Student: The target is an acylphosphatase from Eubacteriales: MIRKHLYVMGRVQGVGFRFFAQRQAAAFHLSGYVQNLDNGMVELEIQGEPEDIEKFLLAVSRGTTWIQPERIWQEDMPVTPESGFYRKG

The starting binder is a nanobody: EVQLQASGGGLVQAGGSLRLSCAASRSLSSFTILGWYRQAPGKQRELVASIIGGRSTYYPDSVKGRFAISRDNAENTVYLQMNSLKPEDTAVYYCNTRSRDHESFWGQGTQVTVSS

Here is the predicted structure of the unmutated complex.
């Protein structure tokens, strides 16, 4: 069990990203949150098994027809008691 | 509680250069994201440069290779060097910082006008 803090840059707001992230988090058994920032980035925290986090990051980096991530910044952070994956804000 | 003062805008001919400055009222090391944004009339504000996590830089394709973000920690100042300016770069430019506590701070804008 590990937790990561992420900032995603590119064409990522107003294109269904937060819904996509929720579906991927459910598929890979991750907890945390996703939030649009007022600076155009999307912020996430994701928590789960390392292998599942790798699958999530690959899915996000590929995007969709409308979701075109250009850069993902990530940093490890402490695990915290949490279930579910939420849209903030 | 954080004051950001953007300056250095002006009128410049296409192909020219400008350097924008953004002075912060506290240490730049207290922010996880430092960034420059622009907004042209009738358009949404867009990111043009950022430093994330103290050293990771990002530029959208529209300015990559022409704009460079930098910082001076001793002066608590973030810079945007803009080269090879085009009429499309005409906008009000803003700086923004985001703290580790998830607070976002915006400076007042500085007008950049690029004539053909």
């Amino acid at each position: 069990m590990i937790r990561k803090h992420l900032y995603v840059m590119g064409r990522v707001q107003g294109v269904g990203f937060r819904f996509f992230a929720q579906r991927q988090a459910a598929a890979f058994h991750l907890s945390g949150y996703v939030q649009n920032l007022d600076n155009g980035m999307v912020e996430l925290e994701i928590q789960g098994e390392p292998e599942d986090i790798e699958k999530f990051l690959l899915a996000v980096s590929r995007g969709t027809t409308w979701i075109q991530p250009e850069r993902i910044w990530q940093e490890d952070m402490p695990v915290t008691p949490e279930s579910g994956f939420y849209r903030k804000g | 509680e954080v004051q950001l003062q953007a300056s250095g805008g002006g009128l410049v001919q296409a192909g020219g250069s400008l350097r924008l400055s953004c002075a912060a009222s506290r240490s730049l090391s207290s922010f996880t994201i430092l960034g420059w944004y622009r907004q042209a009339p009738g358009k949404q504000r867009e990111l043009v440069a950022s430093i994330i996590g103290g050293r990771s830089t990002y530029y959208p394709d529209s300015v990559k290779g022409r704009f460079a973000i930098s910082r001076d920690n001793a002066e608590n100042t973030v810079y945007l060097q803009m080269n090879s300016l085009k009429p499309e770069d005409t906008a009000v430019y803003y700086c923004n910082t985001r703290s580790r506590d998830h607070e976002s701070f915006w400076g007042q804008g500085t007008q950049v006008t690029v004539s053909s």

Where do they meet?

Tutor: On the target's strands and an adjoining loop. Numbering runs sequentially along each chain, without an antibody scheme. Binder Ile33 and Ile52 cover a hydrophobic patch formed by target Tyr7, Met9, Met41 and Trp73. In CDR2, Ser56, Thr57 and Tyr58 engage target Glu70 and Arg71. CDR3 reaches target Leu37, Asp38 and Glu43, while framework Tyr37 and Trp106 meet the target loop at Asp38 and Asn39. All structures and outcomes here are computed, and none is confirmed by experiment.

Student: What does T32I do in CDR1?

Tutor: It is predicted to stabilize the complex greatly and becomes the baseline, the design that further substitutions build on. Threonine only grazes target Tyr7, whereas isoleucine rests against Tyr7 and Trp73, whose rings probably suit its nonpolar surface. Binder Arg100 also gains a salt bridge to target Glu75.

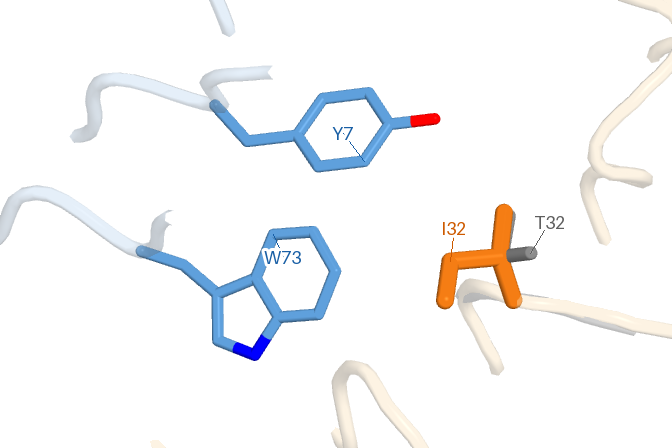
T32I is shown beside target Tyr7 and Trp73, with the old side chain gray, the new one orange and target residues blue. In every panel, a dashed line is a polar contact in that particular model; the discussion ignores those that don't recur across predictions.

Student: And G53M/Y58F, in CDR2?

Tutor: This mutant underperforms in silico. Where glycine only skims target Trp73, Met53 spreads across Tyr7 and Trp73 through Glu75, but binder Ile32 and Ile52 lose some packing. Phe58, lacking a hydroxyl, gives up the hydrogen bond to target Glu70. Either substitution could be responsible.

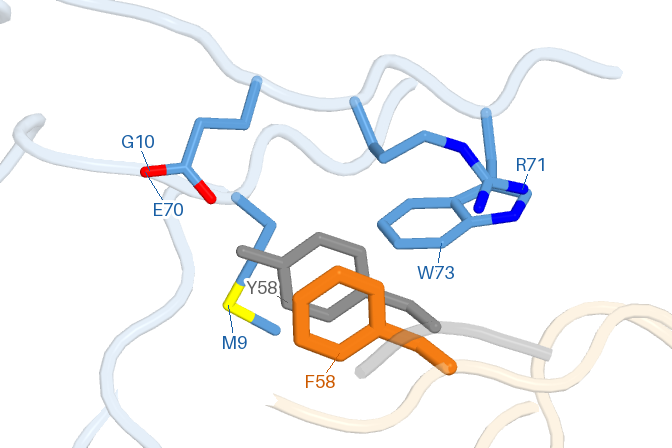
Y58F is shown with target Met9, Glu70, Arg71 and Trp73.

Student: What about Y58E alone?

Tutor: It is expected to reduce affinity. Glutamate forms a salt bridge with target Arg71 but loses tyrosine's packing and hydrogen bond with Glu70, whose like charge may repel it. Binder Ser104 also loses its hydrogen bond to target Asp38.

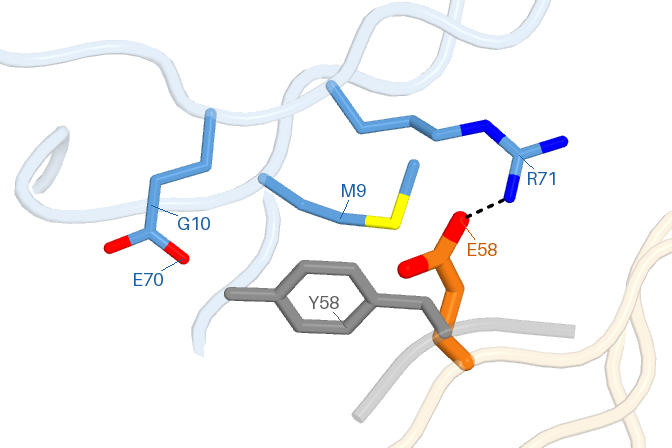
Y58E appears with target Met9, Glu70 and Arg71.

Student: How does I52Y/G53L fare in the same loop?

Tutor: The modelled interface deteriorates sharply. Tyr52 keeps target Tyr7 and Trp73 but loses Met9 and Met41, and Leu53 merely brushes target Glu75. The salt bridge from binder Arg100 disappears too. The added bulk may unseat the loop from the patch.

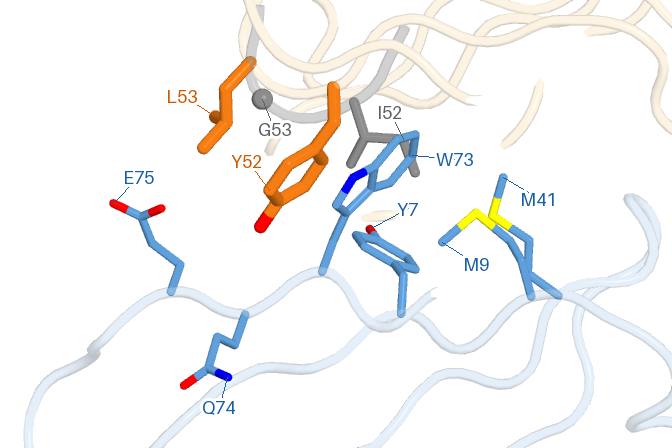
I52Y/G53L is drawn with target Tyr7, Met9, Met41, Trp73 and Glu75.

Student: What happens with T57N/R98Q, spanning CDR2 and CDR3?

Tutor: It is predicted to be strongly deleterious. Asn57 retains the backbone hydrogen bond to target Arg71. Gln98 loses arginine's salt bridge to target Glu43 and most of its contact with Leu37, a plausible cost, although the pair does not isolate it.

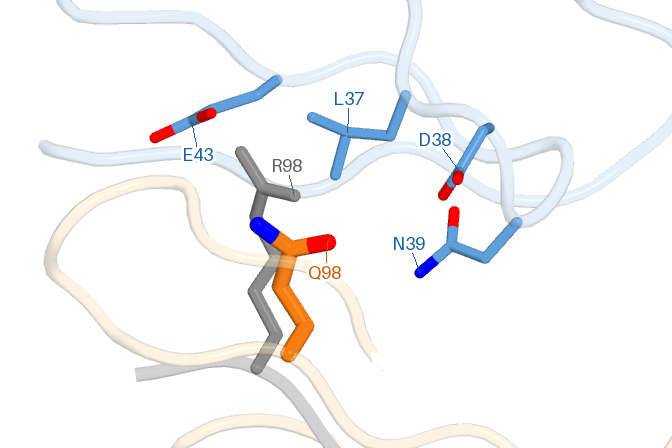
R98Q is shown with target Leu37, Asp38, Asn39 and Glu43.

Student: And G53W/S104I, again one in each of those loops?

Tutor: Affinity is expected to fall a long way. Trp53 covers far more than glycine, reaching target His5, Tyr7 and Trp73 through Glu75. Meanwhile binder Ile32 loses target Trp73, binder Ile52 loses target Met9, and the backbone bond from binder Thr57 breaks. Ile104 trades serine's hydrogen bond to target Asp38 for packing on Leu37 and Asp38. Crowding in CDR2 and a nonpolar group against a carboxylate could both contribute.

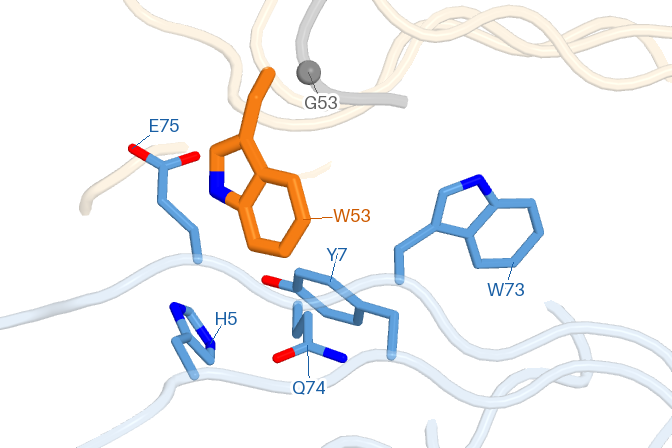
G53W appears with target His5, Tyr7, Trp73, Gln74 and Glu75.

Student: What about T57N/N96S, with a different CDR3 partner for Asn57?

Tutor: That is predicted to destabilize the complex. The backbone bond to target Arg71 survives, Ser96 loses a faint contact with target Asn39, and binder Ser104 no longer hydrogen-bonds to target Asp38. These small changes leave the cause uncertain.

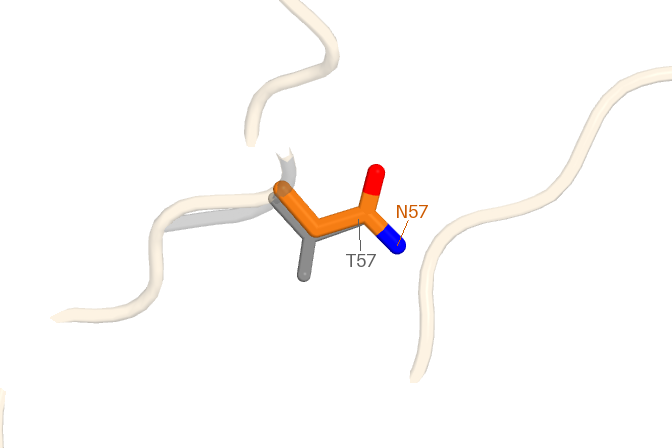
T57N is shown with no target residue near enough to draw.

Student: What does S50M do in CDR2?

Tutor: It underperforms badly in silico. Serine hardly reaches target Met9 and Met41. Methionine contacts both, but binder Ile52 loses those same partners, and binder Tyr58 loses packing against target Glu70. The larger residue seems to intrude on space that is already well used.

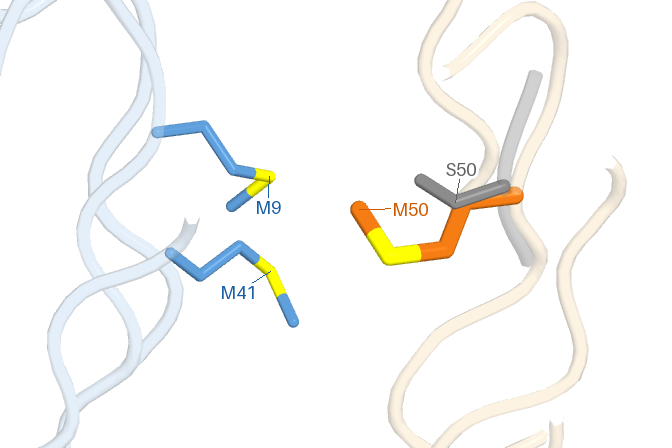
S50M is drawn beside target Met9 and Met41.

Student: How does G53S/S99T compare?

Tutor: The modelled interface improves, and both substitutions join T32I in the baseline. Ser53 settles against target Trp73, which glycine scarcely touches, and no neighbour loses its packing. In CDR3, neither serine nor threonine at position 99 makes a lasting target contact. A small addition at 53 may fill a gap without crowding, though an indirect effect of Thr99 cannot be excluded.

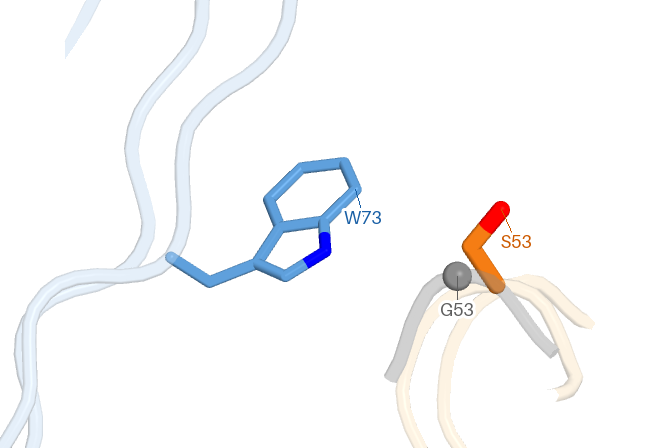
G53S is shown beside target Trp73.

Student: What does S50L do on that baseline?

Tutor: It is predicted to destabilize the complex severely. Leucine, like methionine, presses on target Met9 and Met41, where serine has only a light touch. This time binder Ile52 keeps its contacts, while binder Arg98 shifts its salt bridge from target Asp38, its partner in this baseline, to Glu43. The contacts do not explain so large a loss, but both single mutants suggest that position 50 has little room.

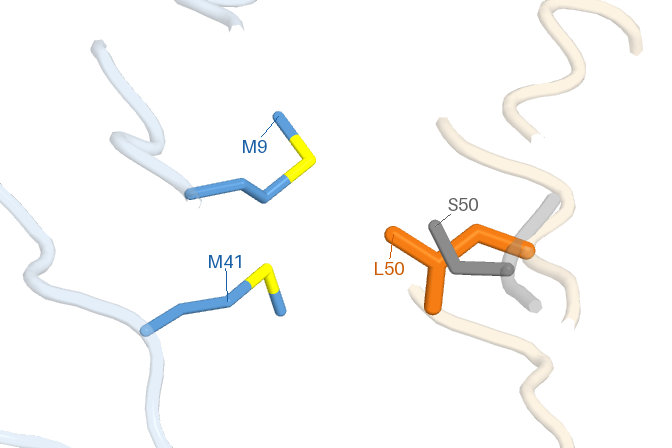
S50L appears with target Met9 and Met41.

Student: And R98M, in CDR3?

Tutor: It is expected to enhance affinity and is carried into the baseline. Methionine gives up the salt bridge to target Asp38 but keeps Leu37 and adds packing on Asn39. Binder Tyr37 gains a hydrogen bond to the backbone of target Asn39, and binder His102 exchanges its bond to target Glu43 for bonding and packing with Tyr7. Covering target Leu37 may matter more here than charge, which also fits the mutant containing Gln98, where that cover is mostly lost.

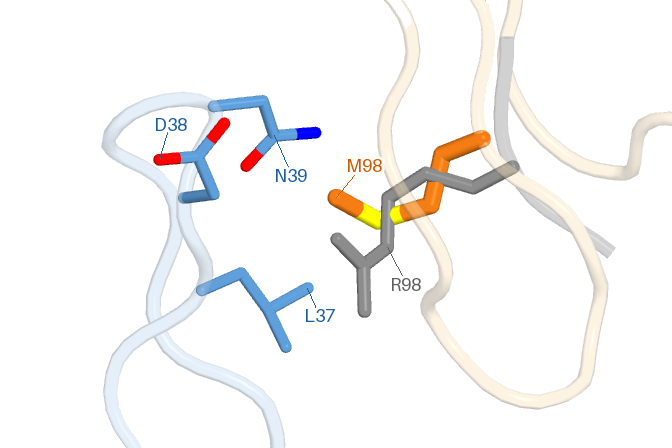
R98M is shown with target Leu37, Asp38 and Asn39.

Student: What comes of S50R/S53N, in CDR2?

Tutor: The pair is predicted to be highly deleterious. Arg50 reaches beyond serine to hydrogen-bond with the backbone of target Asn39 and lie against Met41, which binder Ile52 then loses. Binder His102 also loses a hydrogen bond to target Gln35. Asn53 contacts target Trp73 as serine does, so bulk at 50 is the likelier cause, although it is not isolated here.

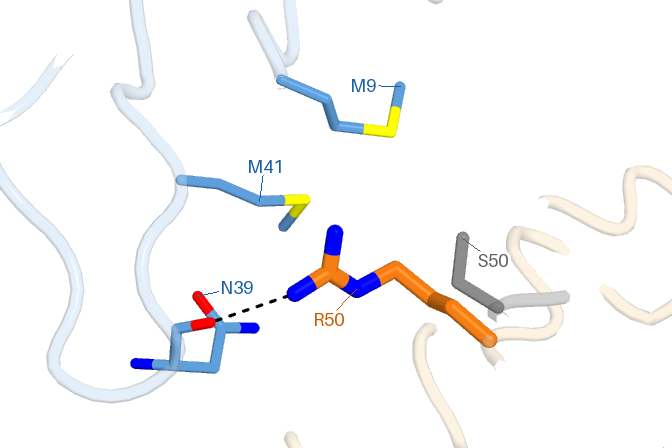
S50R is drawn with target Met9, Asn39 and Met41.

Student: What about I52W on its own?

Tutor: The modelled interface deteriorates greatly. Isoleucine touches target Tyr7, Met9, Met41 and Trp73, while tryptophan retains only Trp73, and binder Ser53 loses its own contact with that residue. The broad, rigid ring probably cannot sit in the middle of the patch as a compact branched side chain does.

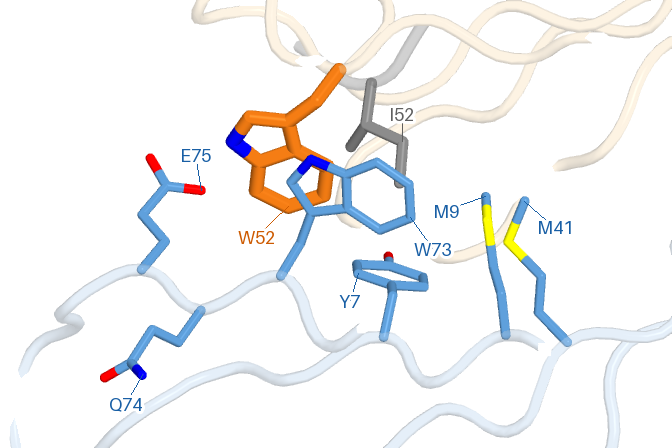
I52W appears with target Tyr7, Met9, Met41 and Trp73.

Student: How does S56H/S104Q turn out, across CDR2 and CDR3?

Tutor: In silico, it underperforms by a wide margin. His56 leans on target Trp73, which serine only grazes. Gln104 swaps serine's hydrogen bond to target Asp38 for one to the backbone of Asn39. Binder Ile32 and Ile52 both lose target Tyr7, and Ile52 also loses target Met41. The new contacts seem to come at the expense of the hydrophobic centre, with no way to divide the blame.

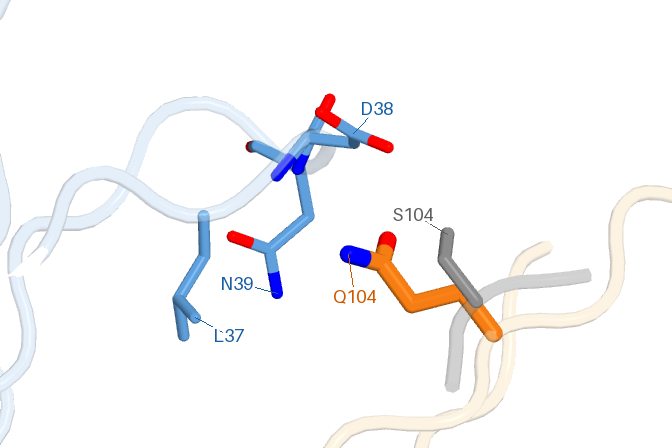
S104Q is shown with target Leu37, Asp38 and Asn39.

Student: And S56E/R100N?

Tutor: This mutant is expected to reduce affinity. Glu56 turns serine's faint contacts into a salt bridge with target Arg71 and packing on Trp73. Asn100, shorter and uncharged, loses arginine's salt bridge to target Glu75 and finds no stable partner. The lost bridge may be worth more than the new one, but neither substitution appears alone.

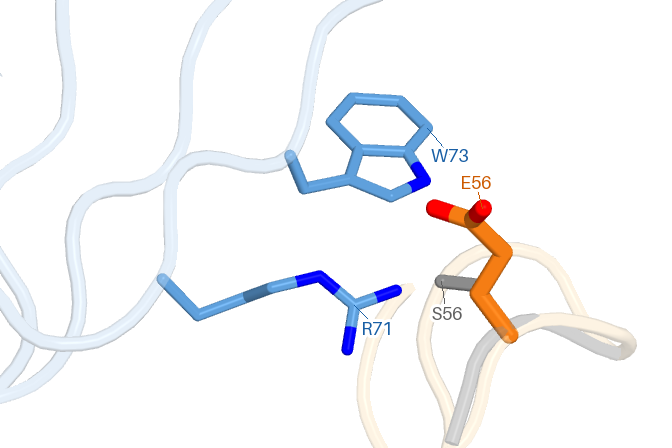
S56E is drawn beside target Arg71 and Trp73.

Student: What does I52L do?

Tutor: It is predicted to be deleterious. Leucine keeps target Tyr7, Met9 and Trp73 but no longer reaches Met41. The two side chains have the same size and differ in where they branch, so shape appears to matter here along with hydrophobicity.

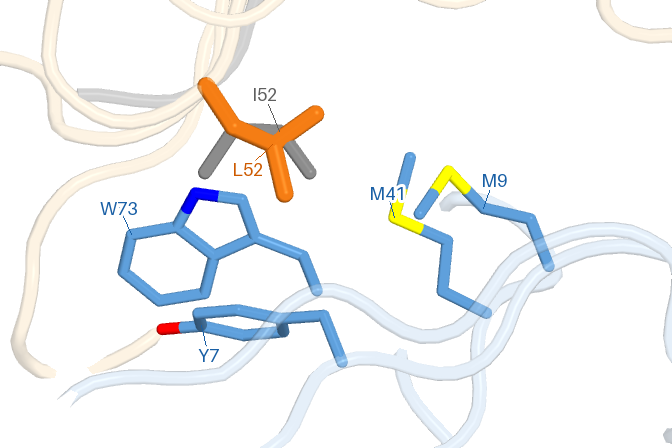
I52L appears with target Tyr7, Met9, Met41 and Trp73.

Student: And H102V, in CDR3?

Tutor: Valine there is predicted to destabilize the complex. Histidine hydrogen-bonds to target Tyr7 and Gln35 and lies against Tyr7, Leu37 and Glu43, whereas valine keeps only Leu37. This partly polar corner probably suits a ring that can both pack and form hydrogen bonds.

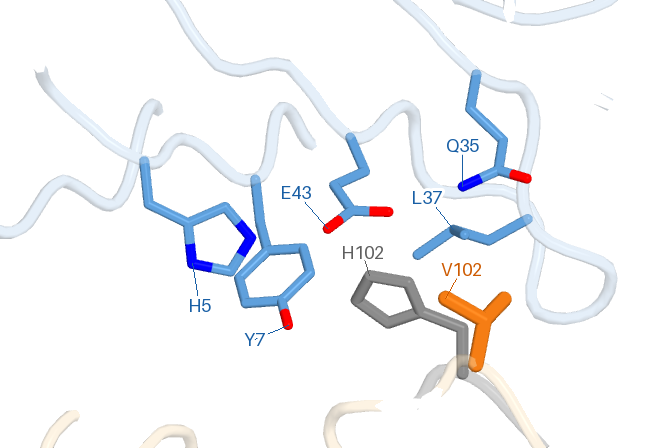
H102V is shown with target Tyr7, Gln35, Leu37 and Glu43.

Student: Which design comes out best overall?

Tutor: The one carrying T32I/G53S/R98M/S99T, which far outperforms the start in silico and has a confidently predicted interface. Its sequence is: EVQLQASGGGLVQAGGSLRLSCAASRSLSSFIILGWYRQAPGKQRELVASIISGRSTYYPDSVKGRFAISRDNAENTVYLQMNSLKPEDTAVYYCNTMTRDHESFWGQGTQVTVSS

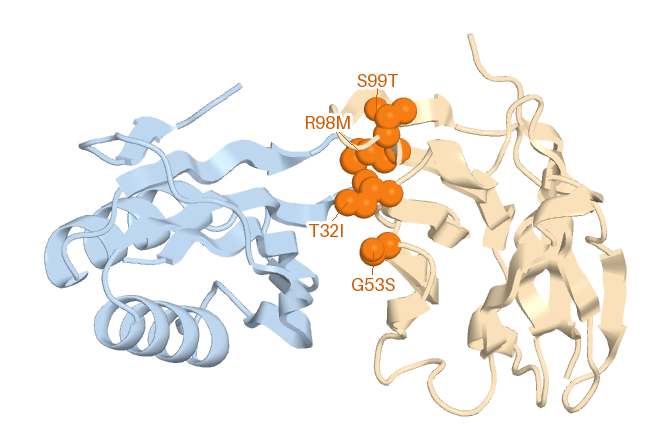
The whole final complex is shown with the target pale blue, the binder pale orange and the side chains that differ from the start as orange spheres.

Student: So what does this target want from a binder?

Tutor: The predictions favor compact hydrophobic cover over target Tyr7, Met9, Met41 and Trp73, supplied by isoleucines at binder positions 32, 33 and 52, with small serines at 50 and 53. They prefer methionine to arginine at binder position 98, against target Leu37 and Asn39.

Around that centre they favor polar partners. Binder Tyr58 hydrogen-bonds to target Glu70, the backbone of binder Thr57 to target Arg71, and binder His102 to target Tyr7 and Gln35, while binder Arg100 pairs with target Glu75. Binder Ser104 and Trp106 hold target Asp38, and binder Tyr37 holds the backbone of target Asn39.

They disfavor bulk at binder position 50, aromatic rings or even leucine at 52, glutamate at 58 and valine at 102. Large residues at 53 and replacements at 56, 57, 100 and 104 also look unfavorable, though that evidence comes only from paired substitutions. In these models, a new contact seldom pays when Ile52 loses part of its hold on the patch.